# Mutations in an antibody Fv designed against a YlxP-like protein

The target is the YlxP-like protein from Nitrospinota: MKVGCCAIKLFLHGNESLKGKRKIIRAIKDRVKNKFNISISEVGDQDVHQSIHLGIAAVSGDGPYVEGLMQQVVNFIDQMHLAEMTDYQIEVLNLGKG

The starting Fv (chains numbered sequentially and prefixed H: or L:, with target residues unprefixed) is: VH: QVQLVQSGAEVKKPGSSVKVSCKASGYTSNFAYYSWVRQAPGQGLEWIGGIFLHNDRPNYNAKFQGRVTITVDKSTTTAYMELSSLRSEDTAVYFCARDDWSLDFFGMDVWGQGTTVTVSS VL: DIQMTQSPSSLSASVGDRVTITCKASQSINNYLAWYQQKPGKAPKFLIYAADSLESGVPDRFSGSGSGTDFTLTISSLQPEDFATYFCQQMFNAPETFGQGTKLEIK

All structures are computational models, and the effects on binding are predicted from them rather than measured.

1. Mutating L:tyrosine 32 to arginine is predicted to be very harmful. In the parent, this CDR-L1 tyrosine lies against Asp30 and hydrogen bonds to it. Arginine could in principle pair with the aspartate, but the variant cannot be placed reliably, suggesting that opposite charge is no substitute for the ring's fit.

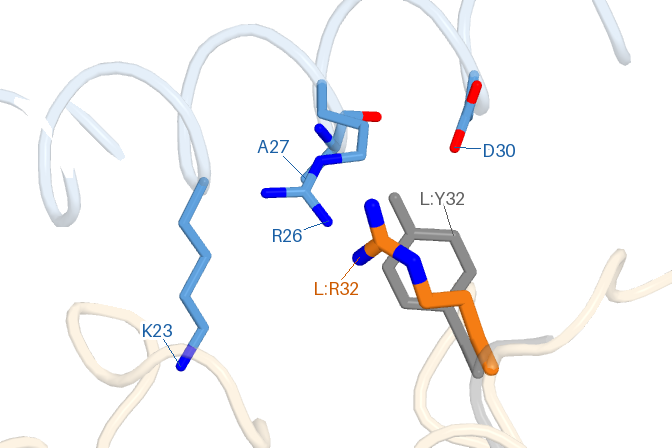
L:tyrosine 32 (gray) to arginine (orange), overlaid on the parent's pose, with target residues Lys23, Arg26, Ala27 and Asp30 in blue. Only one of the repeated predictions is pictured each time, with dashes for its possible hydrogen bonds; the text goes by what most predictions agree on, which may be fewer bonds.

2. With H:asparagine 30 to tyrosine and H:phenylalanine 52 to leucine, predicted affinity is lower. H:Asn30 in CDR-H1 rests on Gly14, and H:Phe52 in CDR-H2 on Leu82, both in target loops. One side chain grows while the other shrinks, and without a dependable model their effects cannot be separated.

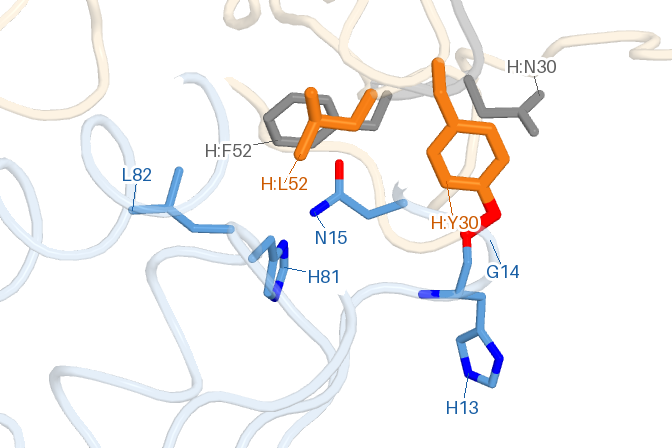
H:asparagine 30 to tyrosine and H:phenylalanine 52 to leucine, near Gly14, His81 and Leu82.

3. Combining H:phenylalanine 31 to threonine with H:arginine 57 to glutamate gives much lower predicted affinity. H:Phe31 covers the hydrophobic Leu12 and Ile24, while H:Arg57 forms a salt bridge with Asp78 and hydrogen bonds to His81. The new arrangement is uncertain, but lost nonpolar contact and repulsion from Asp78 are both plausible costs.

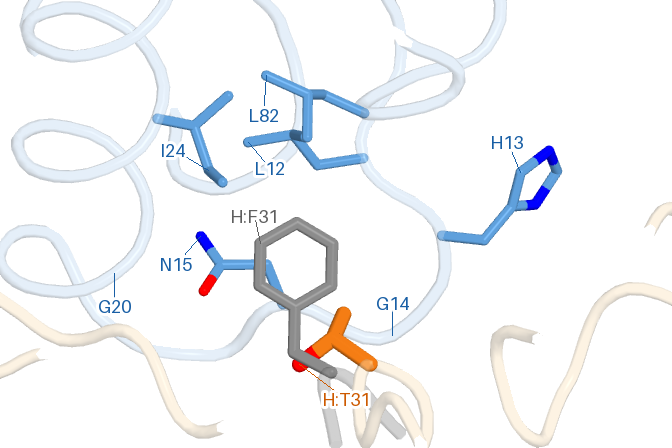
H:phenylalanine 31 to threonine on the parent's pose, with Leu12, Ile24 and Leu82.

4. The single mutation L:phenylalanine 92 to leucine is predicted to be strongly harmful. This CDR-L3 residue lies along helical Asp30, Arg31 and Asn34, with its backbone hydrogen bonded to Arg31. No reliable pose emerges for the variant. Since leucine is also hydrophobic, the site may prefer the broad, flat face of a ring.

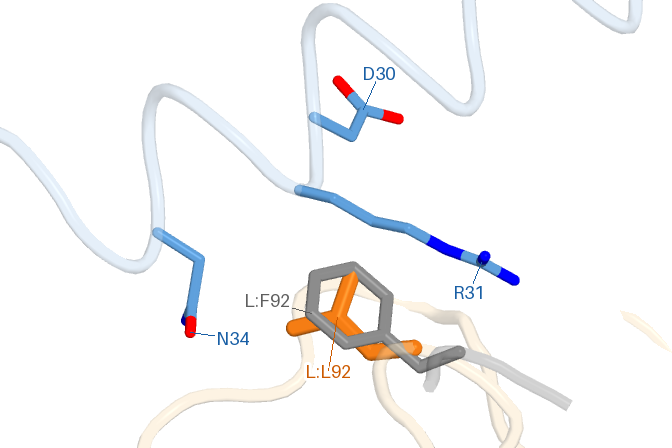
L:phenylalanine 92 to leucine, beside Asp30, Arg31 and Asn34.

5. A variant carrying H:histidine 54 to valine, H:phenylalanine 105 to proline, L:serine 28 to arginine and L:asparagine 93 to proline has far lower predicted affinity. H:His54 and L:Ser28 only graze His13 and Asn34, respectively, whereas the H:Phe105 backbone hydrogen bonds to Lys23 and L:Asn93 leans on Arg31. The prolines might distort the CDR3 loops, but the structure is too uncertain to single out a cause.

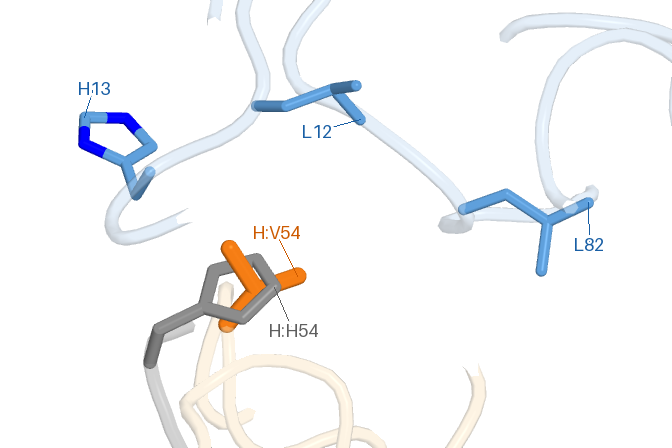
H:histidine 54 to valine, with Leu12, His13 and Leu82.

6. Changing H:phenylalanine 31 to asparagine is predicted to be very harmful. Although the variant's contacts are unresolved, this mutation isolates the position. A small polar amide is probably a poor replacement for the ring that shields Leu12 and Ile24 from water.

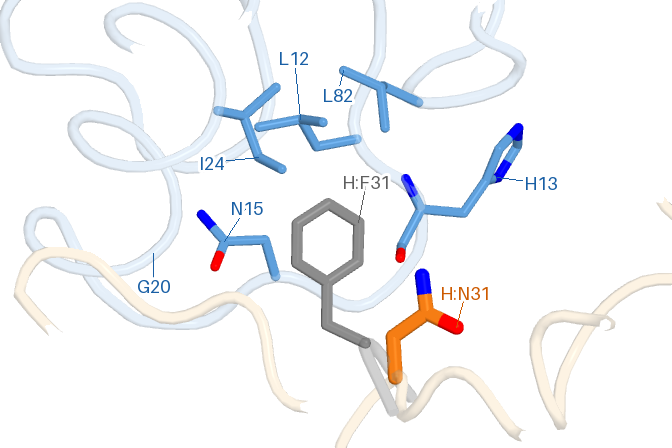
H:phenylalanine 31 to asparagine, superimposed on the parent near Leu12, Asn15 and Ile24.

7. Together, H:arginine 57 to leucine and H:tryptophan 101 to glutamate make predicted affinity much lower. H:Trp101 in CDR-H3 sits among Lys23, Ile24, Ala27 and Leu82, a largely nonpolar patch where burying a carboxylate should be costly. Leucine, meanwhile, cannot keep the salt bridge to Asp78. Either change could explain why the variant finds no convincing pose.

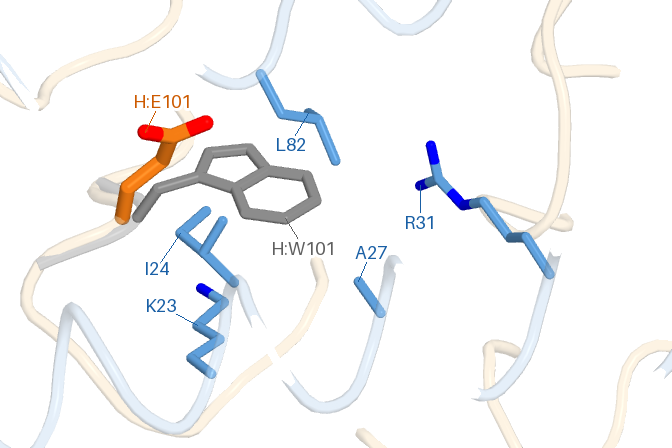
H:tryptophan 101 to glutamate on the parent's pose, among Lys23, Ile24, Ala27 and Leu82.

8. The pairing of H:phenylalanine 52 to threonine with H:aspartate 104 to tyrosine is predicted to be highly harmful. It removes both the ring against Leu82 and the acidic side chain against Lys19. Hydrophobic contact and charge complementarity may each suffer, though the new side chains cannot be located with confidence.

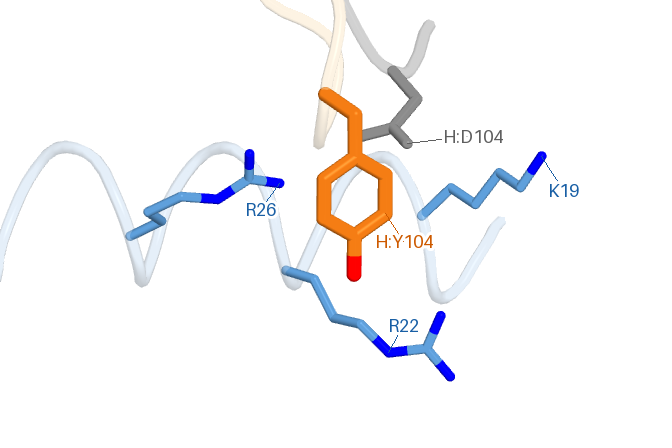
H:aspartate 104 to tyrosine, overlaid on the parent beside Lys19, Arg22 and Arg26.

9. Mutating H:leucine 103 to threonine is predicted to be very helpful. Before and after, this CDR-H3 residue hydrogen bonds to Lys23 through its backbone, so its contacts do not explain the gain. A smaller, more polar, beta-branched side chain may better suit the loop's shape or exposure. This variant becomes the parent.

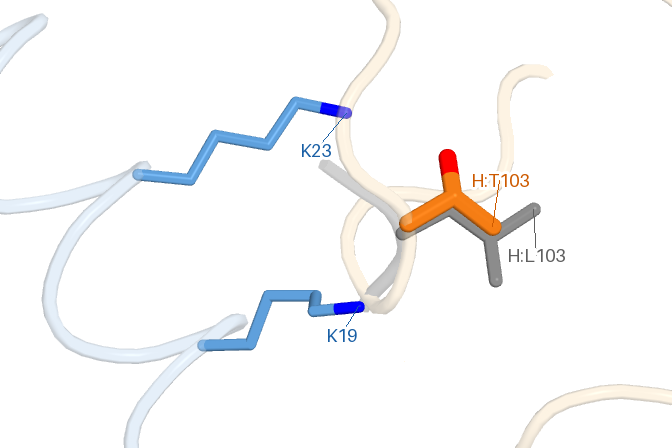
H:leucine 103 to threonine, with Lys19 and Lys23.

10. With H:phenylalanine 31 to tyrosine, H:aspartate 104 to proline, L:glutamine 27 to threonine and L:serine 28 to glycine, predicted affinity is far lower. In the current parent, H:Phe31 meets Gly14, Asn15, Gly20 and Ile24, H:Asp104 forms a salt bridge with Lys19, and both light-chain residues merely brush Asn34. Proline removes that bridge and constrains CDR-H3, making it a reasonable suspect, but no trustworthy model is available to apportion the loss.

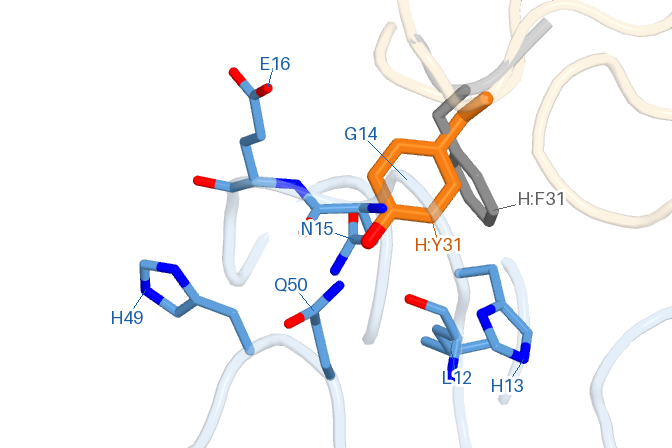
H:phenylalanine 31 to tyrosine on the parent's pose, near Leu12, His13, Gly14 and Asn15.

11. Introducing H:arginine 57 to tyrosine, H:serine 102 to aspartate, H:threonine 103 to tyrosine and L:tyrosine 32 to glutamate is predicted to be severely harmful. H:Ser102 has only marginal contact with Ser17, Lys19 and Gly20. The other mutations give up the Asp78 salt bridge, replace the favorable threonine near Lys23, and put an acid where tyrosine bonded to Asp30. Any could contribute, and the resulting geometry is uncertain.

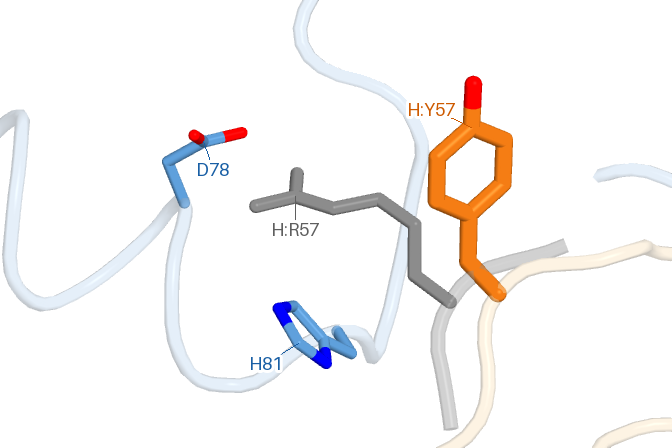
H:arginine 57 to tyrosine, superimposed on the parent with Asp78 and His81.

12. A variant with H:phenylalanine 31 to alanine, H:tryptophan 101 to aspartate, H:serine 102 to glycine and L:tyrosine 32 to leucine has much lower predicted affinity. Aromatic side chains that cover helical Gly20, Lys23, Ile24, Ala27 and Asp30 disappear together, and glycine may loosen CDR-H3. The variant cannot be positioned reliably, perhaps because too little complementary surface remains.

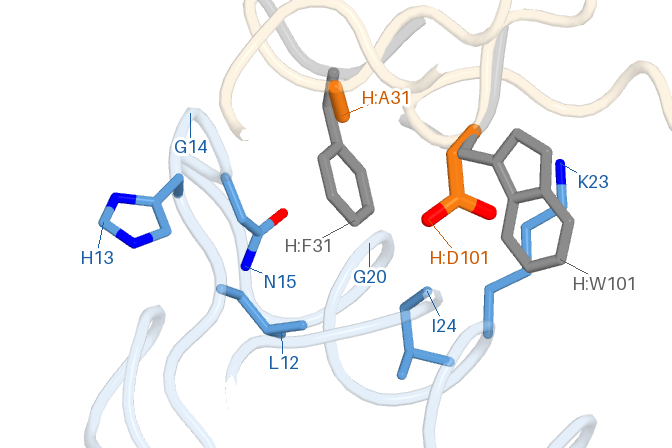
H:tryptophan 101 to aspartate and H:phenylalanine 31 to alanine on the parent's pose, with Gly14, Gly20, Lys23 and Ile24.

13. Combining H:arginine 57 to lysine with L:phenylalanine 92 to leucine is predicted to be very harmful. Lysine still touches His81 but loses the hydrogen bonds to it and the Asp78 salt bridge, so charge alone apparently does not reproduce arginine's reach and geometry. H:Asn59 also loses its bond to His81. L:Leu92 keeps the phenylalanine's contacts, and L:Asn93 gains a hydrogen bond to Asn34. Even so, the same leucine is harmful alone in variant 4, so lysine cannot be given all the blame.

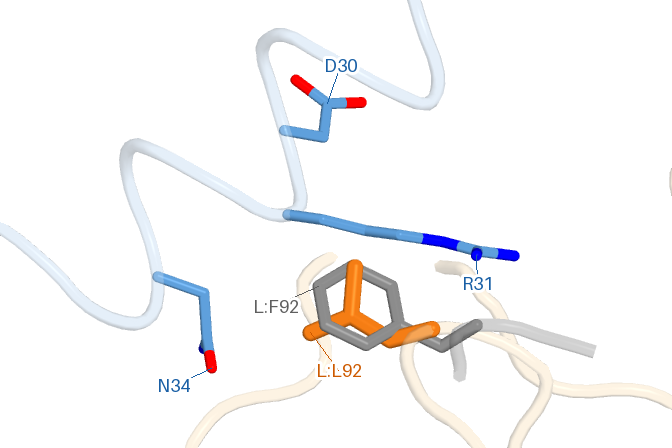
L:phenylalanine 92 to leucine, against Asp30, Arg31 and Asn34.

14. With H:phenylalanine 31 to tyrosine, H:histidine 54 to leucine, H:asparagine 55 to tyrosine and L:asparagine 30 to isoleucine, predicted affinity is higher. H:Tyr31 lies against Leu12, His13 and Asn15 and hydrogen bonds to the Leu82 backbone, adding a polar contact while keeping a ring. H:Leu54 stays on His13, H:Tyr55 trades a bond to the His81 backbone for packing against His13 and Glu84, and L:Ile30 meets Asp30 more fully. L:Phe92 also gains contact with Arg31. These gains seem to outweigh the hydrogen bonds to His81 lost by H:Arg57 and H:Asn59, though no single mutation can be credited. All four are carried forward, and the result suggests that variant 10 suffers from its other mutations.

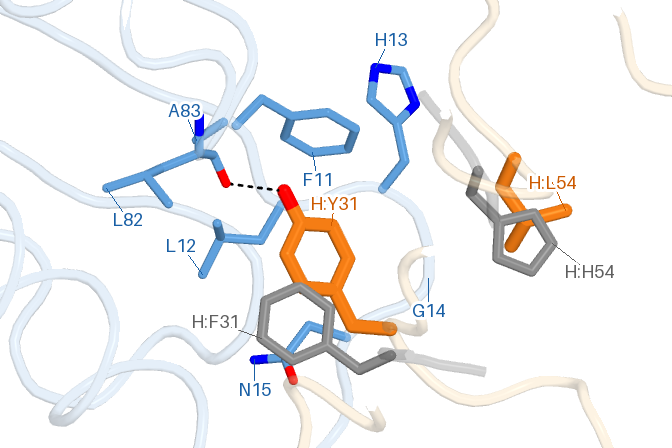
H:phenylalanine 31 to tyrosine and H:histidine 54 to leucine, with Leu12, His13, Asn15 and Leu82.

15. Changing H:tyrosine 55 to tryptophan and L:isoleucine 30 to phenylalanine is predicted to be harmful. Tryptophan keeps His13 and Glu84 and extends to His81, Leu82 and Ala83, while phenylalanine reaches Asn34 as well as Asp30. H:Asn30 also gains a hydrogen bond to the Gly14 backbone. The added contacts do not account for the decline, which might reflect strain or the burial of polar groups.

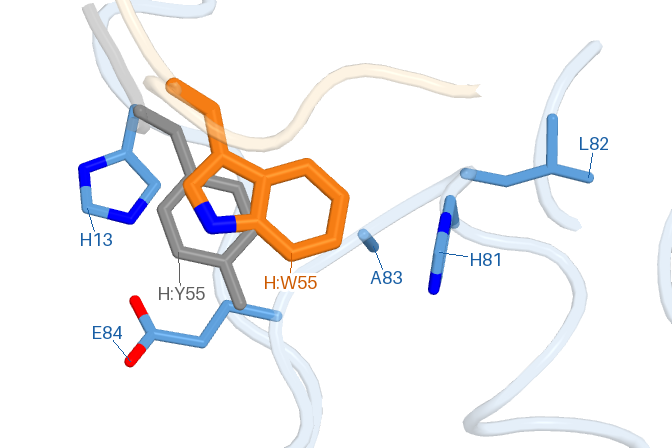
H:tyrosine 55 to tryptophan, among His13, His81, Leu82, Ala83 and Glu84.

16. For H:phenylalanine 105 to proline with L:methionine 91 to valine, predicted affinity is lower. Proline preserves the backbone hydrogen bond to Lys23, but L:Val91 loses the one to Arg31 and scarcely reaches that residue. New contacts from H:Tyr55 to His81 and Ala83, and from the H:Pro58 backbone to His81, evidently do not compensate. The lost bond, the missing ring or a stiffer CDR-H3 could be responsible.

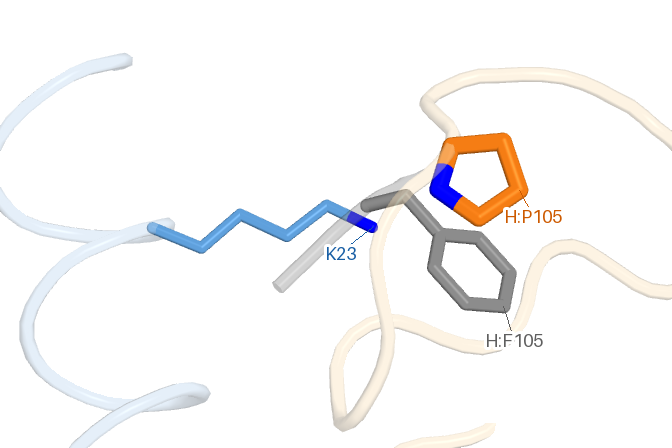
H:phenylalanine 105 to proline, beside Lys23.

17. The pairing of H:phenylalanine 52 to leucine with H:phenylalanine 105 to tyrosine is predicted to be helpful. Leucine only skims His81 and Leu82, tyrosine retains the backbone bond to Lys23, and H:Trp101 gains packing against that lysine. A subtle resettling of CDR-H3 may underlie the benefit, although neither mutation is tested alone. H:Leu52, also present in variant 2, is at least tolerated here. Both mutations are kept.

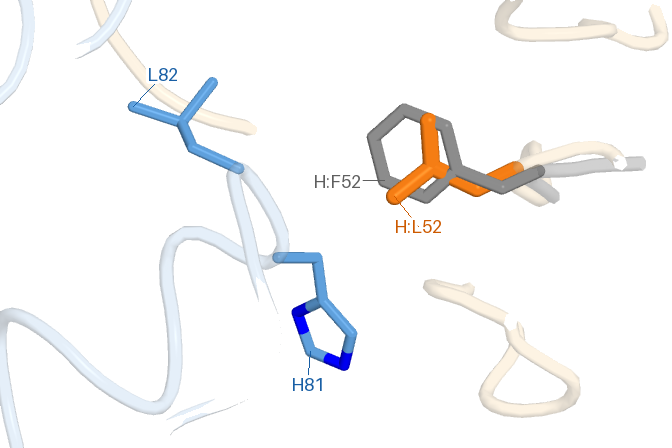
H:phenylalanine 52 to leucine, near His81 and Leu82.

Variant 17 is the best design overall, with far higher predicted affinity than the start: VH: QVQLVQSGAEVKKPGSSVKVSCKASGYTSNYAYYSWVRQAPGQGLEWIGGILLLYDRPNYNAKFQGRVTITVDKSTTTAYMELSSLRSEDTAVYFCARDDWSTDYFGMDVWGQGTTVTVSS VL: DIQMTQSPSSLSASVGDRVTITCKASQSIINYLAWYQQKPGKAPKFLIYAADSLESGVPDRFSGSGSGTDFTLTISSLQPEDFATYFCQQMFNAPETFGQGTKLEIK

It differs from the starting Fv in carrying H:Tyr31, H:Leu52, H:Leu54, H:Tyr55, H:Thr103, H:Tyr105 and L:Ile30, and its interface is modelled with confidence.

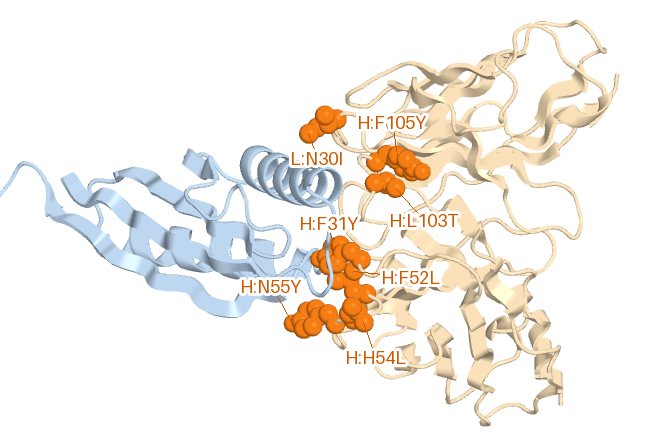
The final complex, with the target in pale blue, the binder in pale orange and the side chains that differ from the start as orange spheres.

Against this target, the predictions favor aromatic coverage of the helical face and its neighboring loops. H:Trp101 and H:Phe106 cover Lys23, Ile24 and Leu82, while L:Tyr32 and L:Phe92 continue along Ala27, Asp30, Arg31 and Asn34. H:Tyr31 spans Leu12 and Ile24 and bonds to the Leu82 backbone. The case for a ring is clearest at H:31, L:32 and L:92, where single nonaromatic replacements sharply lower predicted affinity.

Around these rings, the favored designs direct CDR-H3 backbone hydrogen bonds at Lys23 and CDR-L3 backbone bonds at Arg31. They keep arginine at H:57 opposite Asp78 and aspartate at H:104 beside Lys19. Threonine at H:103 is the only individually isolated gain, while H:Leu54 and H:Tyr55 on His13 and L:Ile30 on Asp30 are supported as part of a group.

The predictions argue against small polar residues at H:31 and, on evidence from combined mutations only, against acids at H:101, replacement of H:Arg57 and new prolines in the CDR3 loops. They also disfavor enlarging H:55 and L:30 together, which adds contacts yet lowers predicted affinity.